User: The target is a Streptomyces resolvase/invertase-type recombinase catalytic domain-containing protein, possibly just one domain: MNSRTEAPHIAYGYLRVLSEAAERAAYAQERDMKCFAEGHGLQLVAVYHEFVCGALDAFDELIESLRYTGARQVLVPSLRHFGESGPLRHALLDRLEFGVEARVHALDELVVGRDAATPLVIGA

The starting design is a 64-residue minibinder: SKELLEYLKKVFGSRGVGIYRKVSKQADNEDLENLLEELKKNPEKYTPYKVAQKIEKIIKEREQ

The two are predicted to dock like this:
Amino acid sequence: MNSRTEAPHIAYGYLRVLSEAAERAAYAQERDMKCFAEGHGLQLVAVYHEFVCGALDAFDELIESLRYTGARQVLVPSLRHFGESGPLRHALLDRLEFGVEARVHALDELVVGRDAATPLVIGA
Amino acid sequence: SKELLEYLKKVFGSRGVGIYRKVSKQADNEDLENLLEELKKNPEKYTPYKVAQKIEKIIKEREQ
């Protein structure tokens, strides 16, 4: 029984915007996410923004969206958008990877040649 | 409150929807109406981040 349609080509973005400088950077980062999605056959449906330090409201909405739509792709500029500390970052990544079976693409870590989590999935 | 959602969505796009969700859970209707009036009065003064900071300040003051 499949009460929820899987949508592996649908992607969501996630950004933490905790300063005016981060807000200015977010415009280019969202453009980069869109370009990445288009170049890899993904449809970037929405980008969730966390505006308050320590808040996870937008992250929880991301999780709900992934669960509801069946989307499996998440884009971020870097993994630090899930937290500065290793334990928090791991906890949020675990919720994405094991909680809703999402794959995370960290765009700036791909540039530095590090295979951060998973290879890119195109058209899956 | 629907007026505020439509305004934020029009001006800020998806970032505005996110702001509305946060403020509608935490602020009462009077605060939402006052926010809408302020945004319309001074549209060039605000960005999504600045609106979020304004609402967070109002919420913290209410908790005191």

What is the site like?

Expert: It combines the target's Val47–His49 strand, loop residues including hydrophobic Phe51 and Val52, and helices bearing Tyr27 and the acidic Glu20, Glu23, Glu30, Asp57 and Glu61. All structures here are modelled, so every binding effect is a prediction rather than a measurement. The starting binder has no reliable placement on the target.

User: Does Y49N, in the binder's fourth helix, make binding tighter or looser?

Expert: Tyr49 has no assignable contacts. The variant is predicted to bind about as well with a small amide as with the aromatic ring, so the start remains the best design so far.

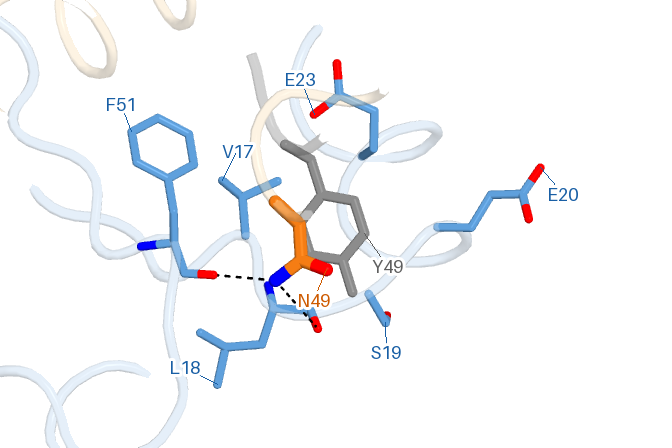
Y49N is shown with the old side chain gray, the new one orange, and target residues including Glu20, Glu23 and Phe51 blue. Throughout, dashed lines are the polar contacts of just the one model drawn; the text goes by what most predictions agree on, which may be fewer bonds.

User: S14M in helix 2, with Y49S: good idea or bad?

Expert: Neither, really. Predicted binding holds steady with a longer, nonpolar side chain at 14 and a small hydroxyl at 49. Neither replacement is kept.

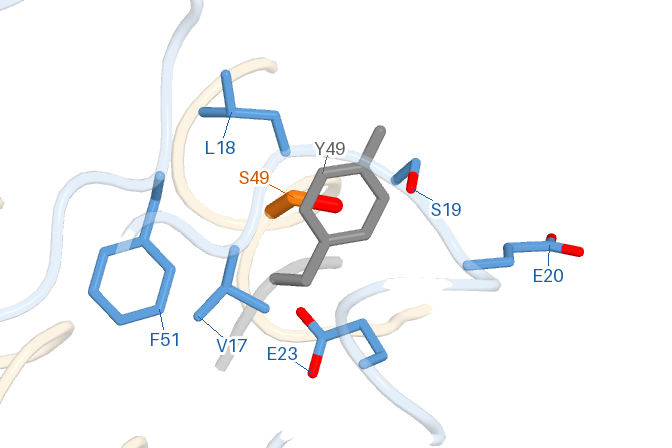
Y49S is shown with target residues including Leu18, Glu23 and Phe51.

User: Tighter or looser after E56W, in helix 4?

Expert: Looser, by prediction. An acid becomes a bulky aromatic, but without a dependable pose, no contact explains the loss.

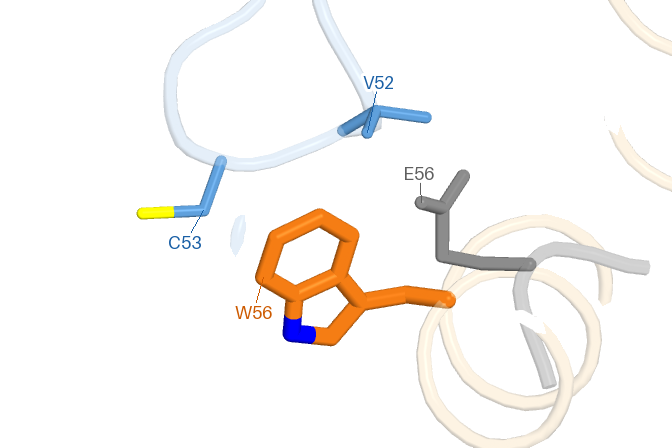
E56W is shown with target Val52 and Cys53.

User: Does I19M in helix 2, with E56D, tighten or loosen the complex?

Expert: Neither; modelled binding is about the same. Both replacements are conservative, leaving 19 hydrophobic and 56 acidic, which may be why. The start stays.

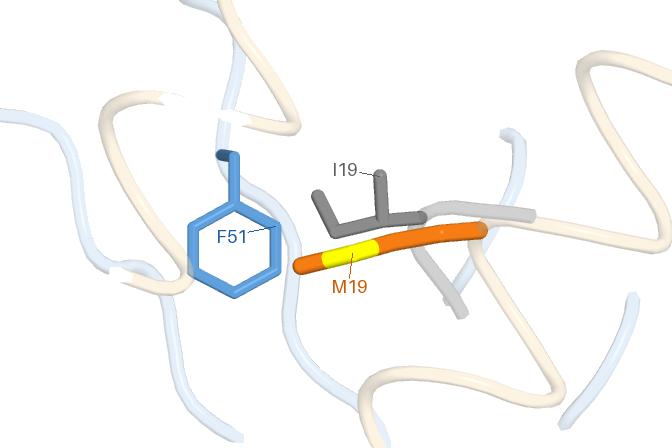
I19M is shown with target Phe51.

User: What is your estimate for P48Y, in helix 4?

Expert: It weakens binding, by this estimate. Proline often suits the beginning of a helix, though an uncertain pose leaves the cause open.

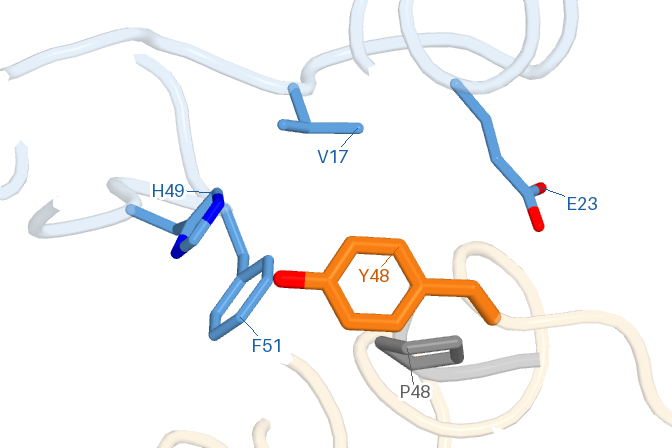
P48Y is shown with target Val17, Glu23, His49 and Phe51.

User: Would you expect R21M in helix 2, with Y49E, to loosen the hold?

Expert: Yes, the predicted hold loosens. Removing a positive charge and adding a negative one may suit this acidic site poorly.

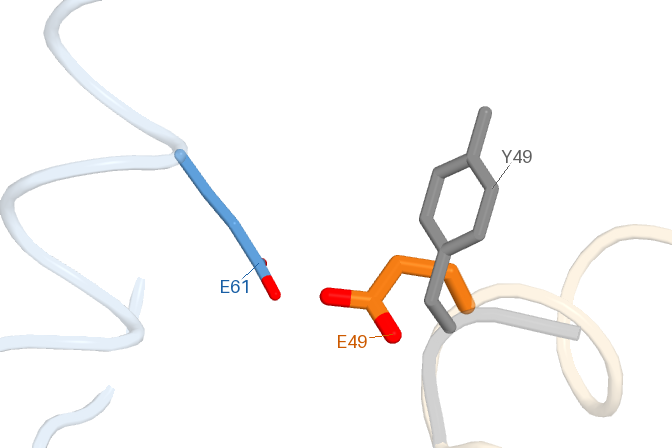
Y49E is shown with target Glu61, the old binder laid onto the new pose.

User: Does the variant with R21W and Y49D bind more tightly or more loosely than the start?

Expert: More loosely, in the model. The binder again loses an arginine and gains an acid, so charge repulsion is plausible here too.

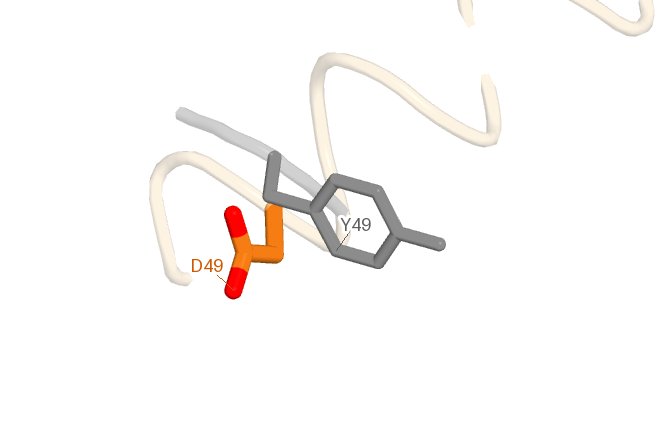
Y49D is shown with the old binder laid onto the new pose and no target residue near enough to draw.

User: Is pairing Y49S with E56W good or bad for binding?

Expert: Bad; predicted binding drops, as it does with the tryptophan alone.

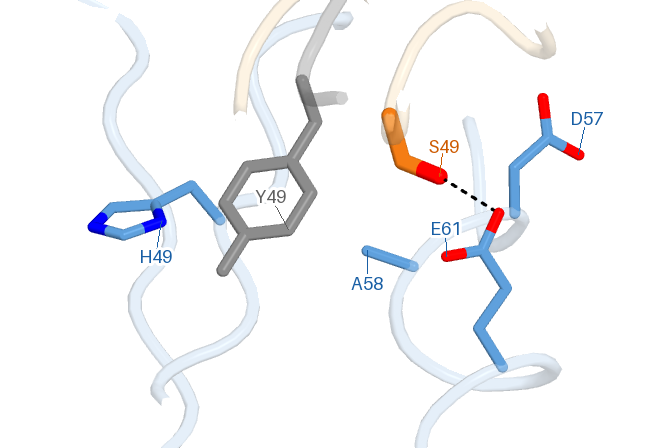
Y49S is shown with target His49, Asp57, Ala58 and Glu61, the old binder overlaid on the new pose.

User: Tighter or looser with P48V and Q53I, both in helix 4?

Expert: Looser, as computed. Both new side chains branch near the backbone, which helices tend to disfavor, but their effects cannot be separated.

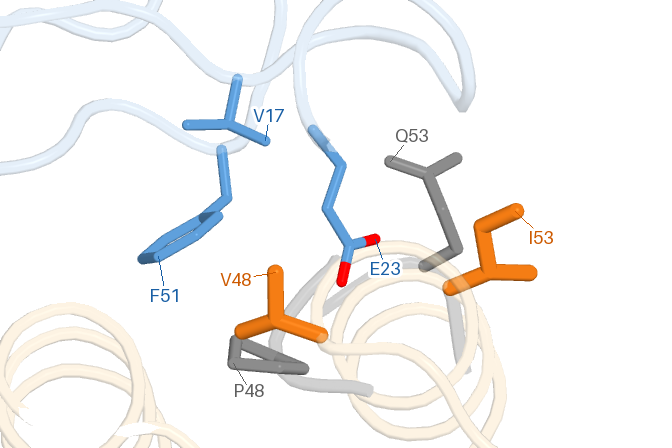
P48V and Q53I are shown with target Val17, Glu23 and Phe51.

User: What do P48A and E56F do to the modelled complex?

Expert: They leave it about as tight, and are not kept. Losing the proline and placing an aromatic at 56 is apparently tolerable in this combination.

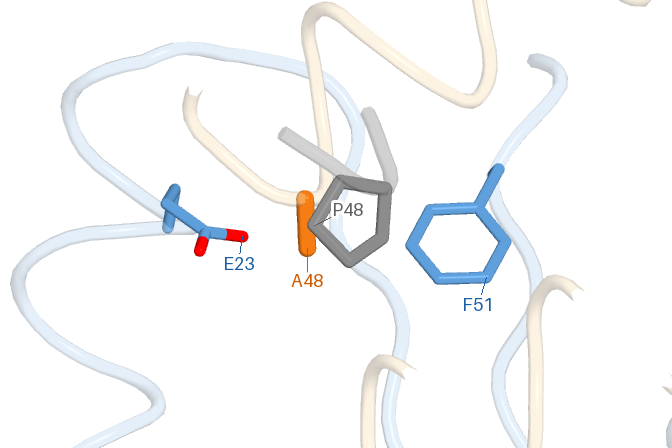
P48A is shown with target Glu23 and Phe51.

User: Do K50R and A52H, in helix 4, strengthen, weaken or preserve binding?

Expert: They weaken it, by this estimate. Position 50 stays positive while 52 grows from a methyl to a ring, though crowding is only a guess.

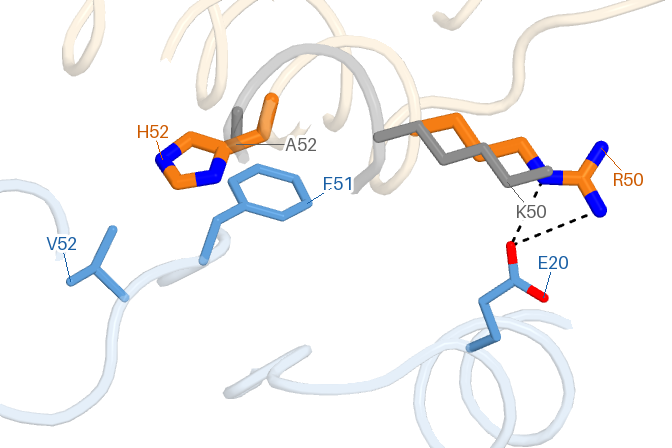
A52H and K50R are shown with target Glu20, Phe51 and Val52.

User: Would P48Y with Y49T loosen the hold?

Expert: Yes, it is expected to. This effectively moves the binder's tyrosine back one position, and like P48Y alone it falls behind the start.

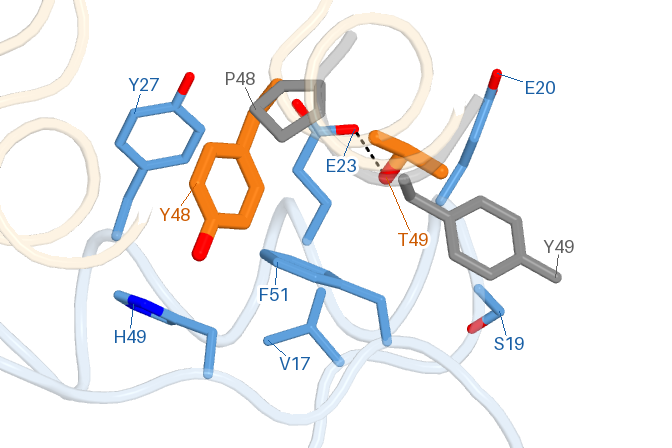
Y49T and P48Y are shown with target residues including Glu23, Tyr27 and Phe51.

User: How does the variant with R21N and E56W compare?

Expert: It is predicted to bind more loosely. Every variant so far that removes Arg21 or introduces Trp56 loses ground, without trustworthy contacts to say why.

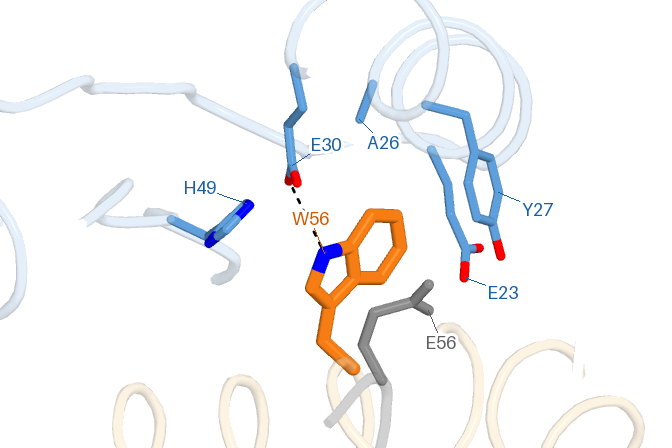
E56W is shown with target residues including Tyr27, Glu30 and His49, the old binder laid onto the new pose.

User: I19D, with T47E in a binder loop: good idea or bad?

Expert: Bad; computed affinity falls. Two extra acids may repel the site, and losing isoleucine may cost hydrophobic packing. The start is still the best design so far.

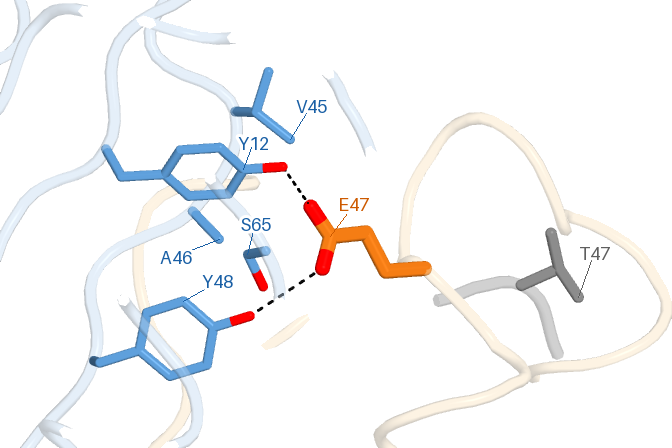
T47E is shown with target residues including Tyr12, Val45 and Tyr48, the old binder overlaid on the new pose.

User: Tighter or looser after G18Q in helix 2, with E56V?

Expert: Neither Gly18 nor Glu56 has a defined partner beforehand. Predicted binding is tighter, and this becomes the best design so far.

The binder now has a credible pose. Its Gln18 hydrogen-bonds to the backbone of target Val47 and His49, also bonds to the His49 side chain, and rests against Tyr48. Binder Val56 meets target Val52. The glutamine's amide probably anchors helix 2 to the strand edge while valine supplies a compact hydrophobic contact, but neither can be credited alone.

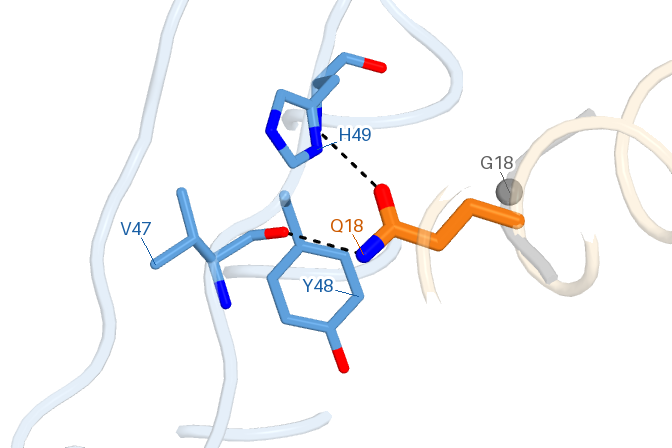
G18Q is shown with target Val47, Tyr48 and His49.

User: On that design, does K22H in helix 2 tighten or loosen the complex?

Expert: Lys22 forms salt bridges with target Glu50 and Asp57. The replacement tightens the modelled complex and is carried forward. His22 gives up those bridges but lies against Asp57 and hydrogen-bonds to it. A compact ring may fit here at less cost in flexibility than a long lysine.

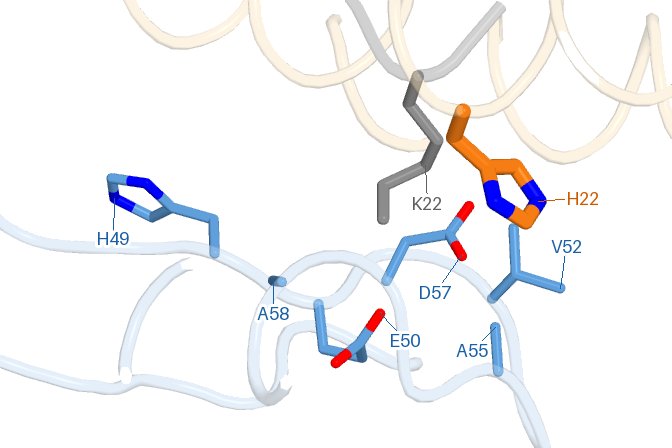
K22H is shown with target residues including Glu50, Asp57 and Ala58.

User: What is your estimate for Q26K, in a loop, together with K50L?

Expert: Gln26 has no lasting target contact, while Lys50 lies against target Glu20 and forms a salt bridge with it. The pair greatly strengthens predicted binding, and both are kept.

Leu50 still touches Glu20 without the bridge, Lys26 finds no steady partner, and binder Val23 gains contact with target Val52. Leucine may stabilize helix 4, and Lys26 may preserve overall attraction to the acidic surface, but the contacts do not fully explain so large a gain.

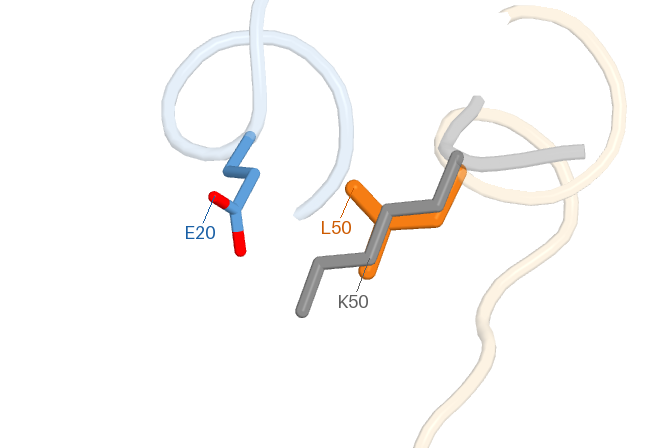
K50L is shown with target Glu20.

User: Would you expect R15N and Q18S, both in helix 2, to loosen the hold?

Expert: Arg15 lies against target Tyr27, His49 and Phe51 and pairs with Glu30, while Gln18 bonds to the strand. Yes, the predicted hold loosens sharply, and the variant is dropped. The binder can no longer be placed reliably. The shorter side chains probably cannot reach those partners, though either loss could dominate.

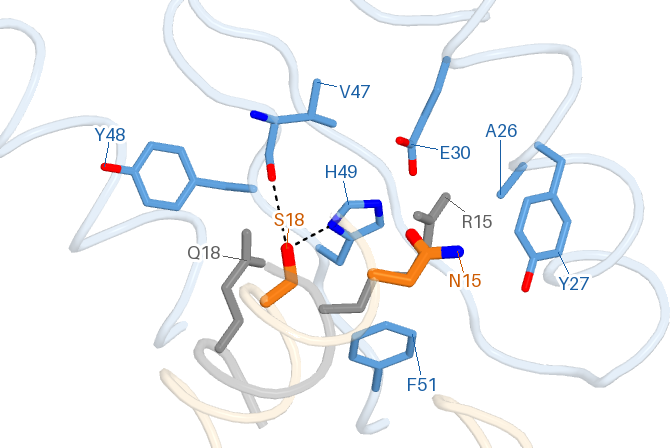
R15N and Q18S are shown with target residues including Tyr27, Glu30, Val47 and His49.

User: Does V23R, in helix 2, bind more tightly or more loosely than the best design so far?

Expert: Val23 touches target Val52. The variant is predicted to bind about as well, so valine stays. Arg23 retains that contact and adds a salt bridge to target Asp57. Binder Lys26 also pairs with Asp57, and binder Tyr49 reaches target Phe51. The cost of ordering these charged side chains and stripping away their water may cancel the benefit.

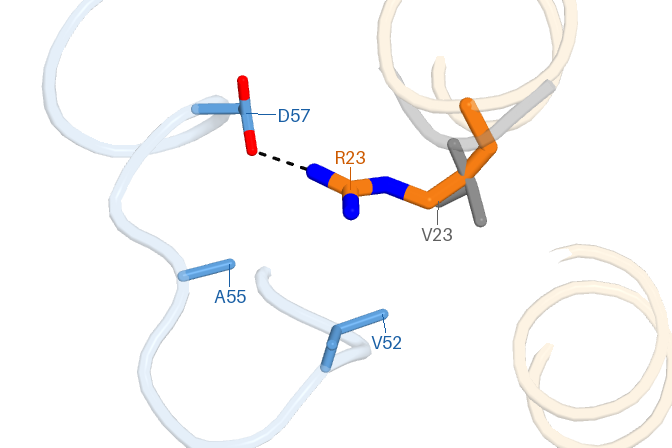
V23R is shown with target Val52, Ala55 and Asp57.

User: Which design is best overall?

Expert: The one carrying G18Q, K22H, Q26K, K50L and E56V, which has a confidently modelled interface and is predicted to bind far better than the start: SKELLEYLKKVFGSRGVQIYRHVSKKADNEDLENLLEELKKNPEKYTPYLVAQKIVKIIKEREQ

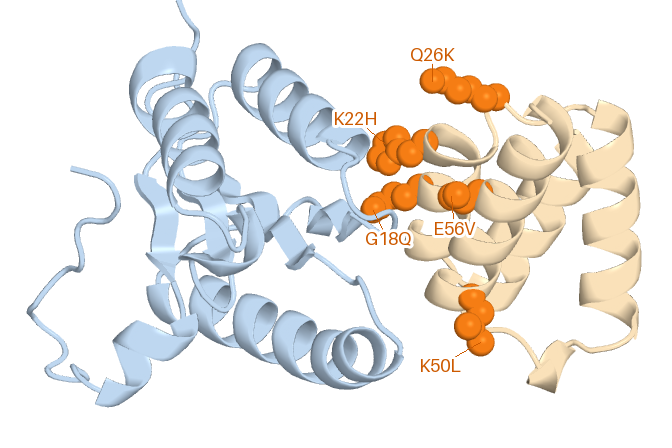
The final complex is shown with the target pale blue, the binder pale orange, and side chains that differ from the start as orange spheres.

User: What does this target want from a binder?

Expert: The predictions favor two helices sharing the site. On helix 2, long polar side chains appear central: Arg15 spans the target's aromatic patch and reaches Glu30, and Gln18 bonds to the strand backbone. Arg21 pairs with target Glu61. His22 fits against target Asp57, Ala58 and Glu61, with its hydrogen bond going to Glu61 in the final model.

Compact nonpolar side chains suit the hydrophobic loop, with binder Ile19, Pro48 and Ala52 around target Phe51, and binder Val23 and Val56 against target Val52. Binder Gln53 bonds to the Phe51 backbone. Nearby, binder Thr47 bonds to target Glu23, Tyr49 lies along target Val17 through Glu20 and bonds to the Leu18 backbone, and Leu50 rests on target Glu20.

The predictions argue against shortening binder positions 15 and 18 together or putting tryptophan at 56. More tentatively, since the evidence comes from paired replacements and uncertain poses, they disfavor adding acids or removing Arg21. Extra salt bridges alone are no assurance of tighter predicted binding.